A histidine near the start of a helix marked this site on the histidine-containing phosphotransfer protein from Gossypium (cotton). Beside it ran a largely nonpolar surface edged with glutamates, which a 63-residue minibinder covered with its second and third helices. All structures and binding effects described here were predicted by a model, and experiments might show something different.

Target sequence: MVGRTEHFVQLINTYCLDVESILAQLASSIDLPEVDFSKLAALAAEVTERSSRIGAEHVRLACVDLMQACEQMQKQKYETFLNALFH

Starting binder: NAKEEAKERIKRLKRRLKKSGNSPARELVEMAEKYLEKAEGSLSFIRLVQVDDILSIAAALIQ

The two are predicted to dock like this:
């Protein structure tokens, strides 16, 4: 029991360190003059997957929402670009 | 307010841990406290949500 639980605590510690690095990349990407929504979605997806492994459900849900928002922003931008090209 | 709410939750969990001596739960509470102190700047909301999830996991270990 104790050994398994201490291993789980270590997994959570590793998760926090990795997520801190990913969140720093997200913050930097948002501050750029032109926001790369594809990169934001990929970073959010990585946090989502790691959060589900340890049961950080509310972080997972927040990142799923961010991924969906990024997808909608990309779709908007792509449709505007295509519309300009064809007419 | 979310940061203050998390501090109060940590305080309550620390009281419960004094009674049990549950080392893994105490380690998680201390970890969450460390990250709460760093929850500033861009995306602080997600960092605060992360702290809350860790505290919920710690509370489950006390049960």
């Amino acid at each position: 029991m104790v050994g398994r639980t201490e291993h789980f605590v270590q997994l959570i510690n590793t998760y926090c360190l990795d997520v801190e690095s990913i969140l720093a990349q997200l913050a930097s990407s948002i501050d750029l003059p032109e926001v790369d929504f594809s990169k934001l979605a990929a970073l959010a997806a990585e946090v989502t997957e790691r959060s589900s492994r340890i049961g950080a459900e509310h972080v997972r849900l927040a990142c799923v929402d961010l991924m969906q928002a990024c997808e909608q922003m990309q779709k908007q931008k792509y449709e505007t670009f295509l519309n300009a090209l064809f007419h | 307010n979310a940061k203050e709410e998390a501090k109060e939750r940590i305080k309550r969990l620390k009281r419960r841990l004094k009674k049990s001596g549950n080392s893994p739960a105490r380690e998680l509470v201390e970890m969450a406290e460390k990250y709460l102190e760093k929850a500033e700047g861009s995306l602080s909301f997600i960092r605060l949500v992360q702290v809350d999830d860790i505290l919920s996991i710690a509370a489950a270990l006390i049960q």

At the start, binder helix 2 lay along target T5, V9, I12, N13 and C16. L43, in the binder loop that followed, met target L23, L26 and A27, and helix 3 ran back past the histidine, target H58. Each design was made from the best one so far, called the parent.

The first design combined E27F, Y35M and L43N. In binder helix 2, E27 had touched target V9 and Y35 had touched target C16, while L43 had rested on target L23, L26 and A27. In predicted binding, this variant fell far short of the parent and was dropped. It could not be placed on the target with confidence, so its contacts were unknown. A polar asparagine would suit that nonpolar patch poorly, but the loss could not be assigned to any one edit.

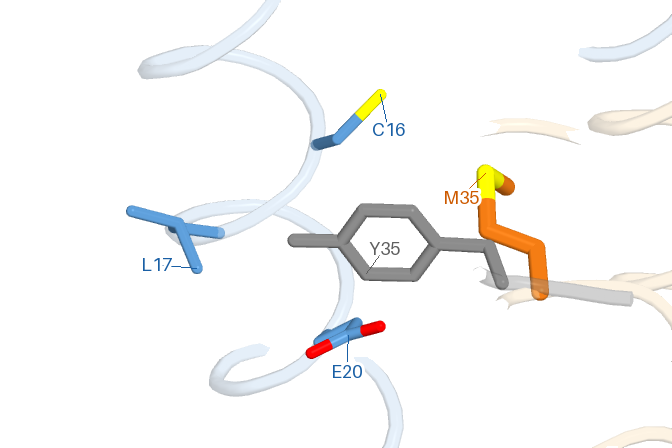
Y35M is shown with target C16, L17 and E20, with the old side chain gray, the new one orange and the target residues blue. Each close-up shows one of several predicted models, with close polar atoms joined by dashes; the text counts only contacts that most of the models share.

L28A shortened a helix 2 leucine that had lain against target V9 and I12. The prediction was that this weakened binding, and the leucine stayed. The alanine made no lasting contact with the target, although binder P24 reached target V9 and binder Y35 gained a hydrogen bond to the backbone of target C16. A methyl group was probably too short to cover the nonpolar surface that leucine had buried.

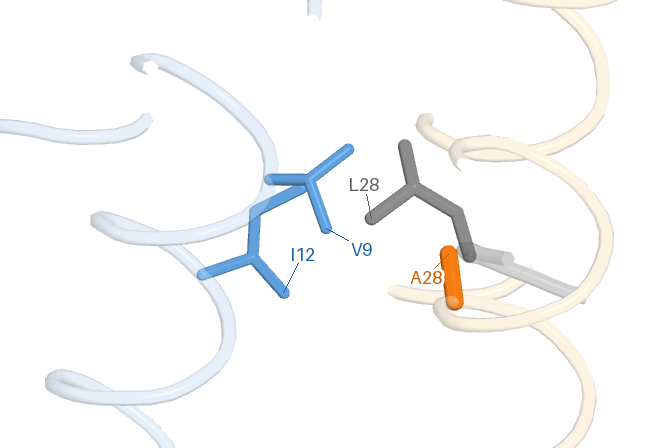
L28A is shown with target V9 and I12.

E27Y put an aromatic ring in place of the helix 2 glutamate beside target V9. With it in place, modelled binding was weaker than for the parent, which was retained. The tyrosine still touched V9 and also reached target N13, forming a hydrogen bond with it. However, binder L28 lost target V9, and binder D53 lost its hydrogen bond to the backbone of target E57. Fitting the ring in may have shifted the binder at the expense of existing contacts.

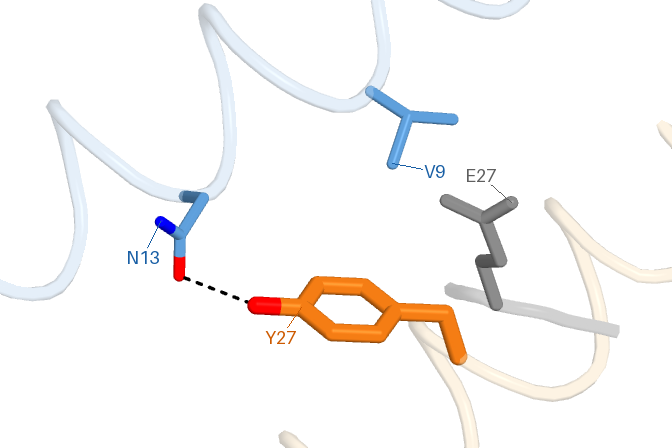
E27Y is shown with target V9 and N13.

The next design brought together L17F, E27K and D53I. Binder L17, in helix 1, had made no steady contact, and E27 had touched target V9. D53, in helix 3, had sat against target A56 and H58, hydrogen bonding to the histidine and to the backbone of target E57, H58 and V59. The edits were predicted to make a far looser binder and were discarded. No reliable pose emerged. D53I was the natural suspect, since a carboxylate suits the free backbone NH groups at the start of a helix and an isoleucine side chain cannot bond to them, but it was not tested alone.

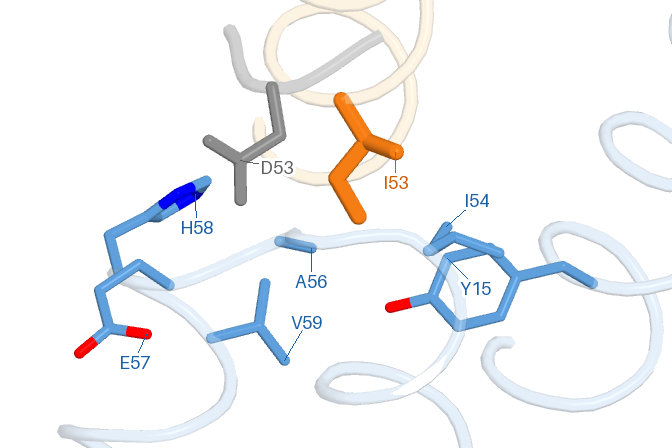
D53I is shown with target Y15, I54, A56, E57, H58 and V59.

P24Y, M31L and I46Y changed both contacting helices. In helix 2, P24 had touched target T5 and M31 had touched target I12 and N13; in helix 3, I46 had met target L23. The variant's computed binding underperformed the parent's, so none was kept. Y24 spread over target T5, E6 and V9, L31 held the methionine's partners, and Y46 added target A62. Meanwhile binder E27 lost target V9 and binder Q50 lost target V59. The larger rings may have displaced their neighbours, though the individual effects could not be separated.

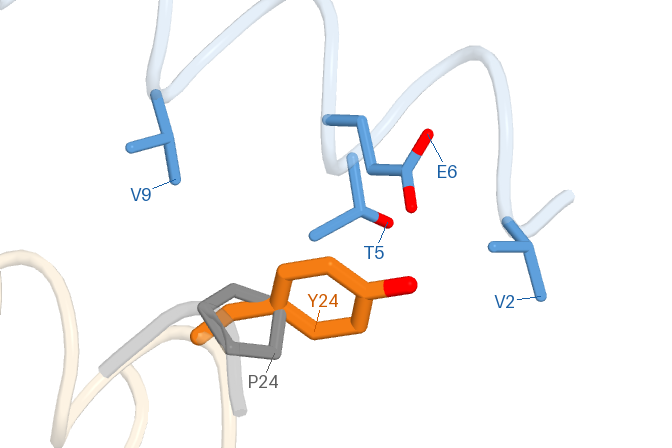
P24Y is shown with target V2, T5, E6 and V9.

R47Y replaced a helix 3 arginine that had only grazed target E20, L23 and A24. The model suggested that this strengthened binding greatly, and the design became the parent. The tyrosine settled against target L23, binder K38 came into contact with target E20, and binder E27 moved near the like charge of target E6. The likely reason for the gain was that a flat, uncharged ring covered the leucine better than a flexible, charged arginine had.

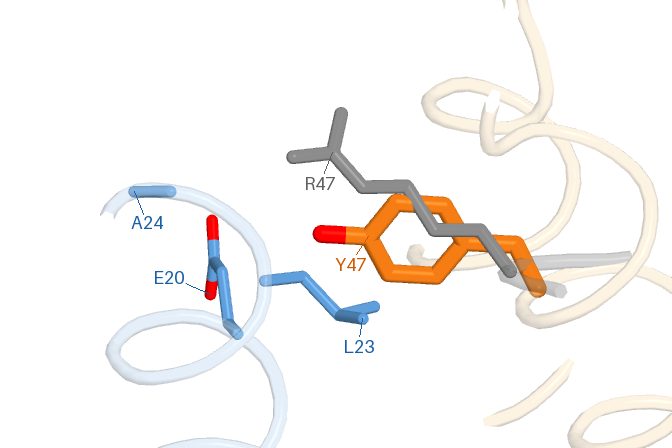
R47Y is shown with target E20, L23 and A24.

V49A trimmed a helix 3 valine that had touched target H58 and V59. With alanine there, predicted binding was stronger than for the parent, and the edit was carried forward with R47Y. Alanine kept both partners, and binder Q50 now reached target C16. The smaller side chain probably let helix 3 sit closer, and alanine's preference for helices may also have helped.

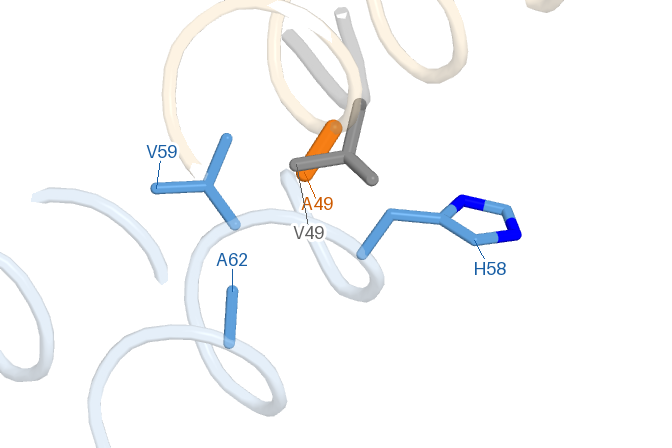
V49A is shown with target H58, V59 and A62.

P24T changed the proline early in helix 2, which had rested on target T5. This was expected to make a looser binder than the parent and was not adopted. The threonine touched target V9 instead. Binder E27 moved away from target E6, but binder L28 lost target V9 and binder I57 lost target I12. The rigid proline may have held this end of the helix where the nearby nonpolar residues fitted well.

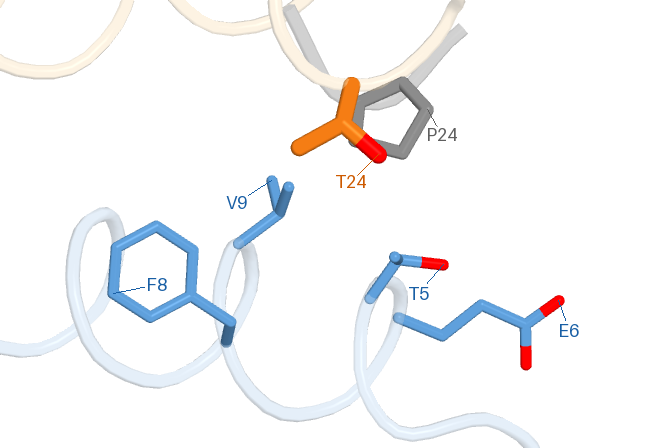
P24T is shown with target T5, E6, F8 and V9.

Q50M, S56D and I57M all fell in helix 3. Q50 had touched target C16 and V59, S56 had lacked a steady partner, and I57 had lain against target F8 and I12. The variant outperformed the parent in modelled binding, and all three edits were carried forward. M50 added target V19 to the glutamine's contacts, D56 hydrogen bonded to target H58, and M57 kept the isoleucine's partners. Binder D53 gave up its bond to the histidine side chain but kept those to the backbone. Better nonpolar burial at position 50 and the new bond from position 56 were both plausible causes, and neither was isolated.

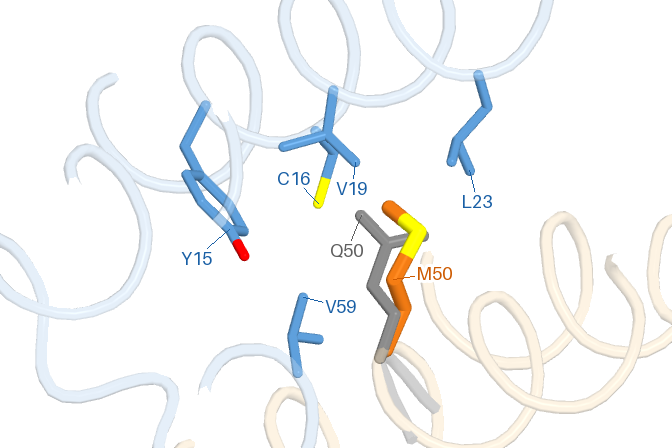
Q50M is shown with target Y15, C16, V19, L23 and V59.

E27G removed the binder side chain that had touched target V9 and lain near the negative charge of target E6. The prediction left binding essentially unchanged, and the parent stood. Glycine had no stable target contact. Binder M57 gained target A56 and binder L61 gained target T5, while binder M31 lost target I12 and binder K38 lost its contact and salt bridge with target E20. Relief of the repulsion may have offset the losses, or the glutamate may have contributed little.

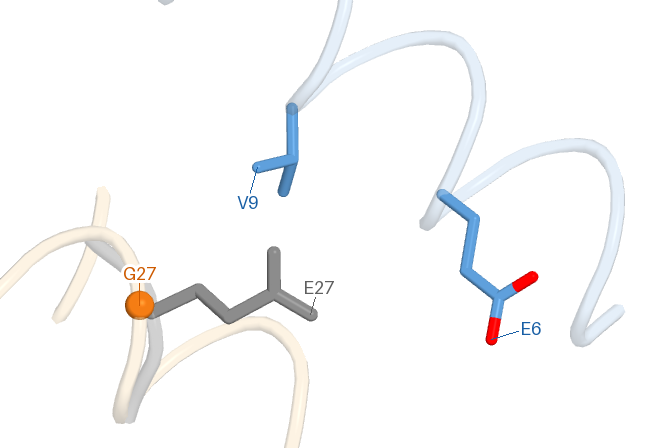
E27G is shown with target E6 and V9.

M50F put a ring where the helix 3 methionine had fitted among target C16, V19 and V59. With phenylalanine in place, computed binding was weaker than for the parent, so methionine remained. The ring kept V19 and V59 but exchanged C16 for target Y15. Binder M31 also lost target I12, and binder K38 no longer lay against target E20. This pocket seemed to suit a flexible nonpolar chain better than a broad, rigid one.

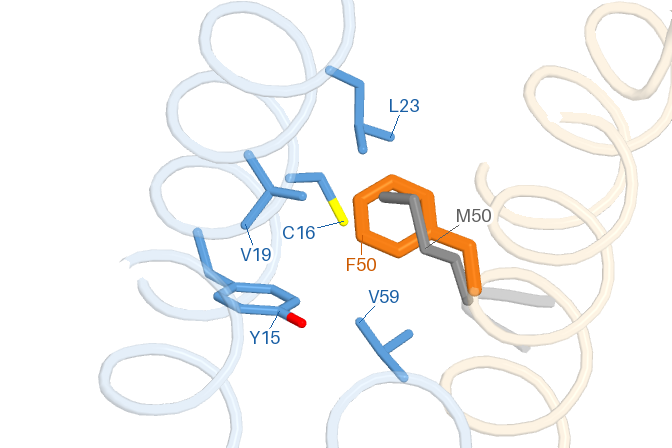
M50F is shown with target Y15, C16, V19, L23 and V59.

I54P replaced a binder isoleucine in helix 3 that had touched target C16. The binder was predicted to be neither tighter nor looser, and the parent was kept. Proline made no persistent target contact, and binder K38 stopped resting against target E20. Proline usually disrupts a helix, and the contacts did not explain why it was tolerated here.

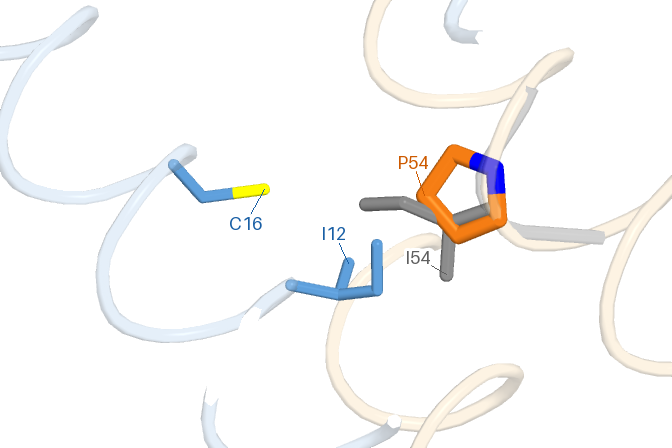
Binder edit I54P is shown with target I12 and C16.

I46L, Y47A and D53N came together in helix 3. I46 and Y47 had both touched target L23, while D53 had lain against target A56 and H58 and bonded to the backbone of target E57, H58 and V59. Predicted binding fell below the parent's, and the design was set aside. L46 kept L23 and added target A62, A47 lost touch with the target, and N53 retained the aspartate's contacts except the bond to E57. Binder L43 also lost target L23. Uncovering that leucine and removing the charge at the start of the target helix could each have contributed.

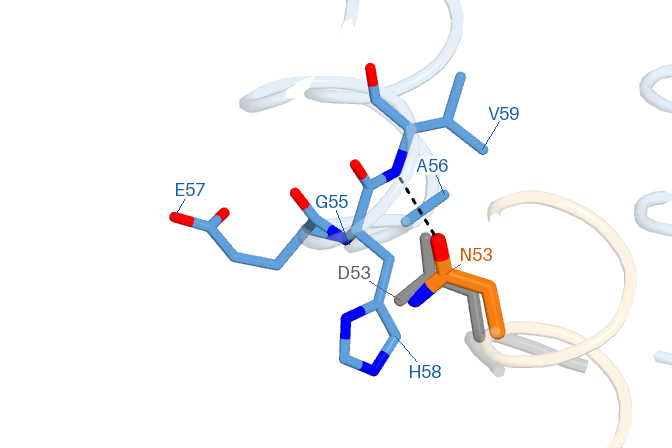
D53N is shown with target G55, A56, E57, H58 and V59.

A49I enlarged the helix 3 alanine facing target H58 and V59. The model indicated weaker binding, so alanine stayed. Isoleucine touched the same residues. Binder M50 gained target Y15, binder M57 gained target A56, and binder D53 regained its bond to the H58 side chain. In exchange, D53 lost the backbone of target E57, binder F45 lost target A62, and binder D52 lost target H58. Since valine had also done worse than alanine, a branched side chain here probably disturbed the seating of the helix.

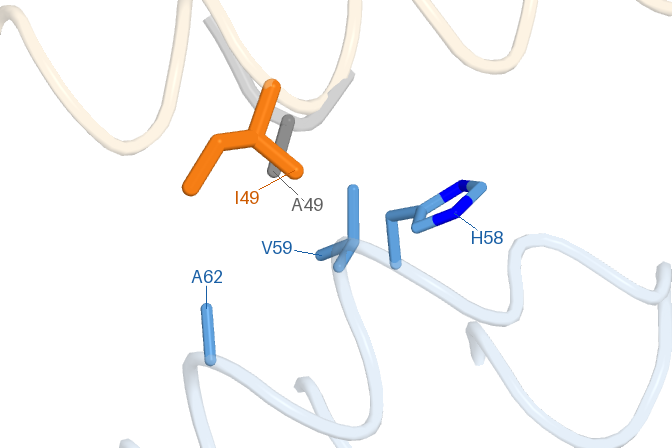
A49I is shown with target H58, V59 and A62.

M31L, this time alone, changed the helix 2 methionine that had touched target I12 and N13. With leucine in place, modelled binding was about the same as for the parent, which was retained. Leucine kept N13 and traded I12 for target C16, while binder M57 gained target A56. Either medium-sized nonpolar side chain appeared adequate.

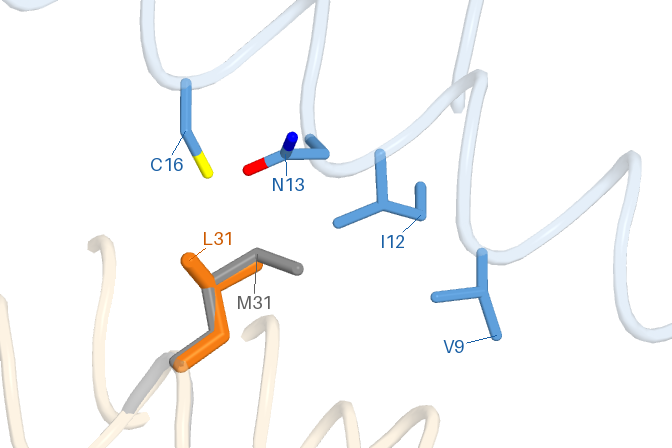
M31L is shown with target V9, I12, N13 and C16.

Another design combined E27K, F45Y and M57Q. E27 had touched target V9 close to target E6; in helix 3, F45 had met target A62 and M57 had met target F8 and I12. The edits were expected to make the binder neither tighter nor looser and were not carried forward. K27 kept V9 and formed a salt bridge with E6, while Y45 and Q57 kept their predecessors' partners. An exposed salt bridge may have been worth little, or its benefit may have been cancelled by a polar glutamine on a nonpolar patch.

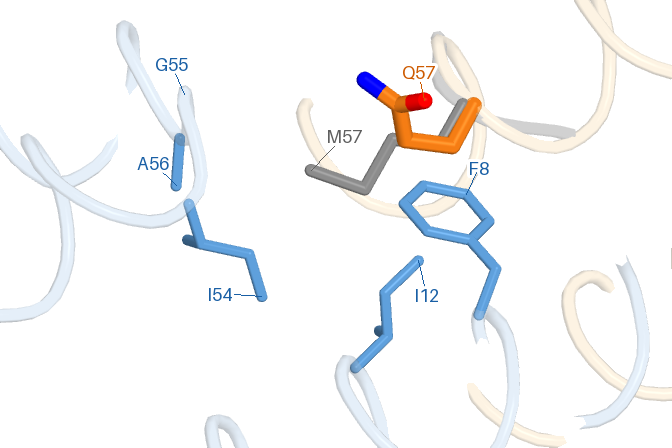
M57Q is shown with target F8, I12, I54, G55 and A56.

The best design overall carried R47Y, V49A, Q50M, S56D and I57M. Its predicted binding was far better than that of the starting binder, and its interface was modelled with confidence.

Final binder: NAKEEAKERIKRLKRRLKKSGNSPARELVEMAEKYLEKAEGSLSFIYLAMVDDILDMAAALIQ

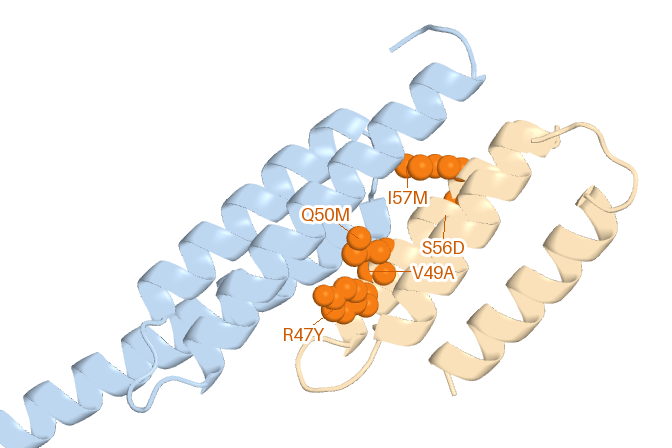
The whole final complex is shown with the target pale blue, the binder pale orange and the side chains that differ from the start as orange spheres.

Taken together, the predictions favored a binder whose third helix fitted closely against target H58 and V59 and covered the nonpolar surface toward target L23. The clearest preferences, each from a single edit, were for tyrosine at binder position 47, a small alanine at 49, and methionine over phenylalanine at 50. In helix 2, they favored keeping P24 against target T5 and L28 against target V9 and I12. Evidence from combined edits was less direct, but it supported binder D53 at the backbone of target E57 to V59, binder D56 beside target H58, and binder L43 on the patch around target L23 and L26.

Binder positions 31 and 54 tolerated the single edits tried. Binder K34, Y35 and K38 surrounded target E20 in the final model, but designs that lost the K38 salt bridge or added one to target E6 showed no net change in predicted binding. The predictions argued against branched side chains at binder position 49, tyrosine at 27, phenylalanine at 50, shortening L28 and replacing P24, and they suggested caution in changing L43 or D53. Several designs gained a contact and still fared worse, so a new contact needed to be weighed against what moved elsewhere in the interface.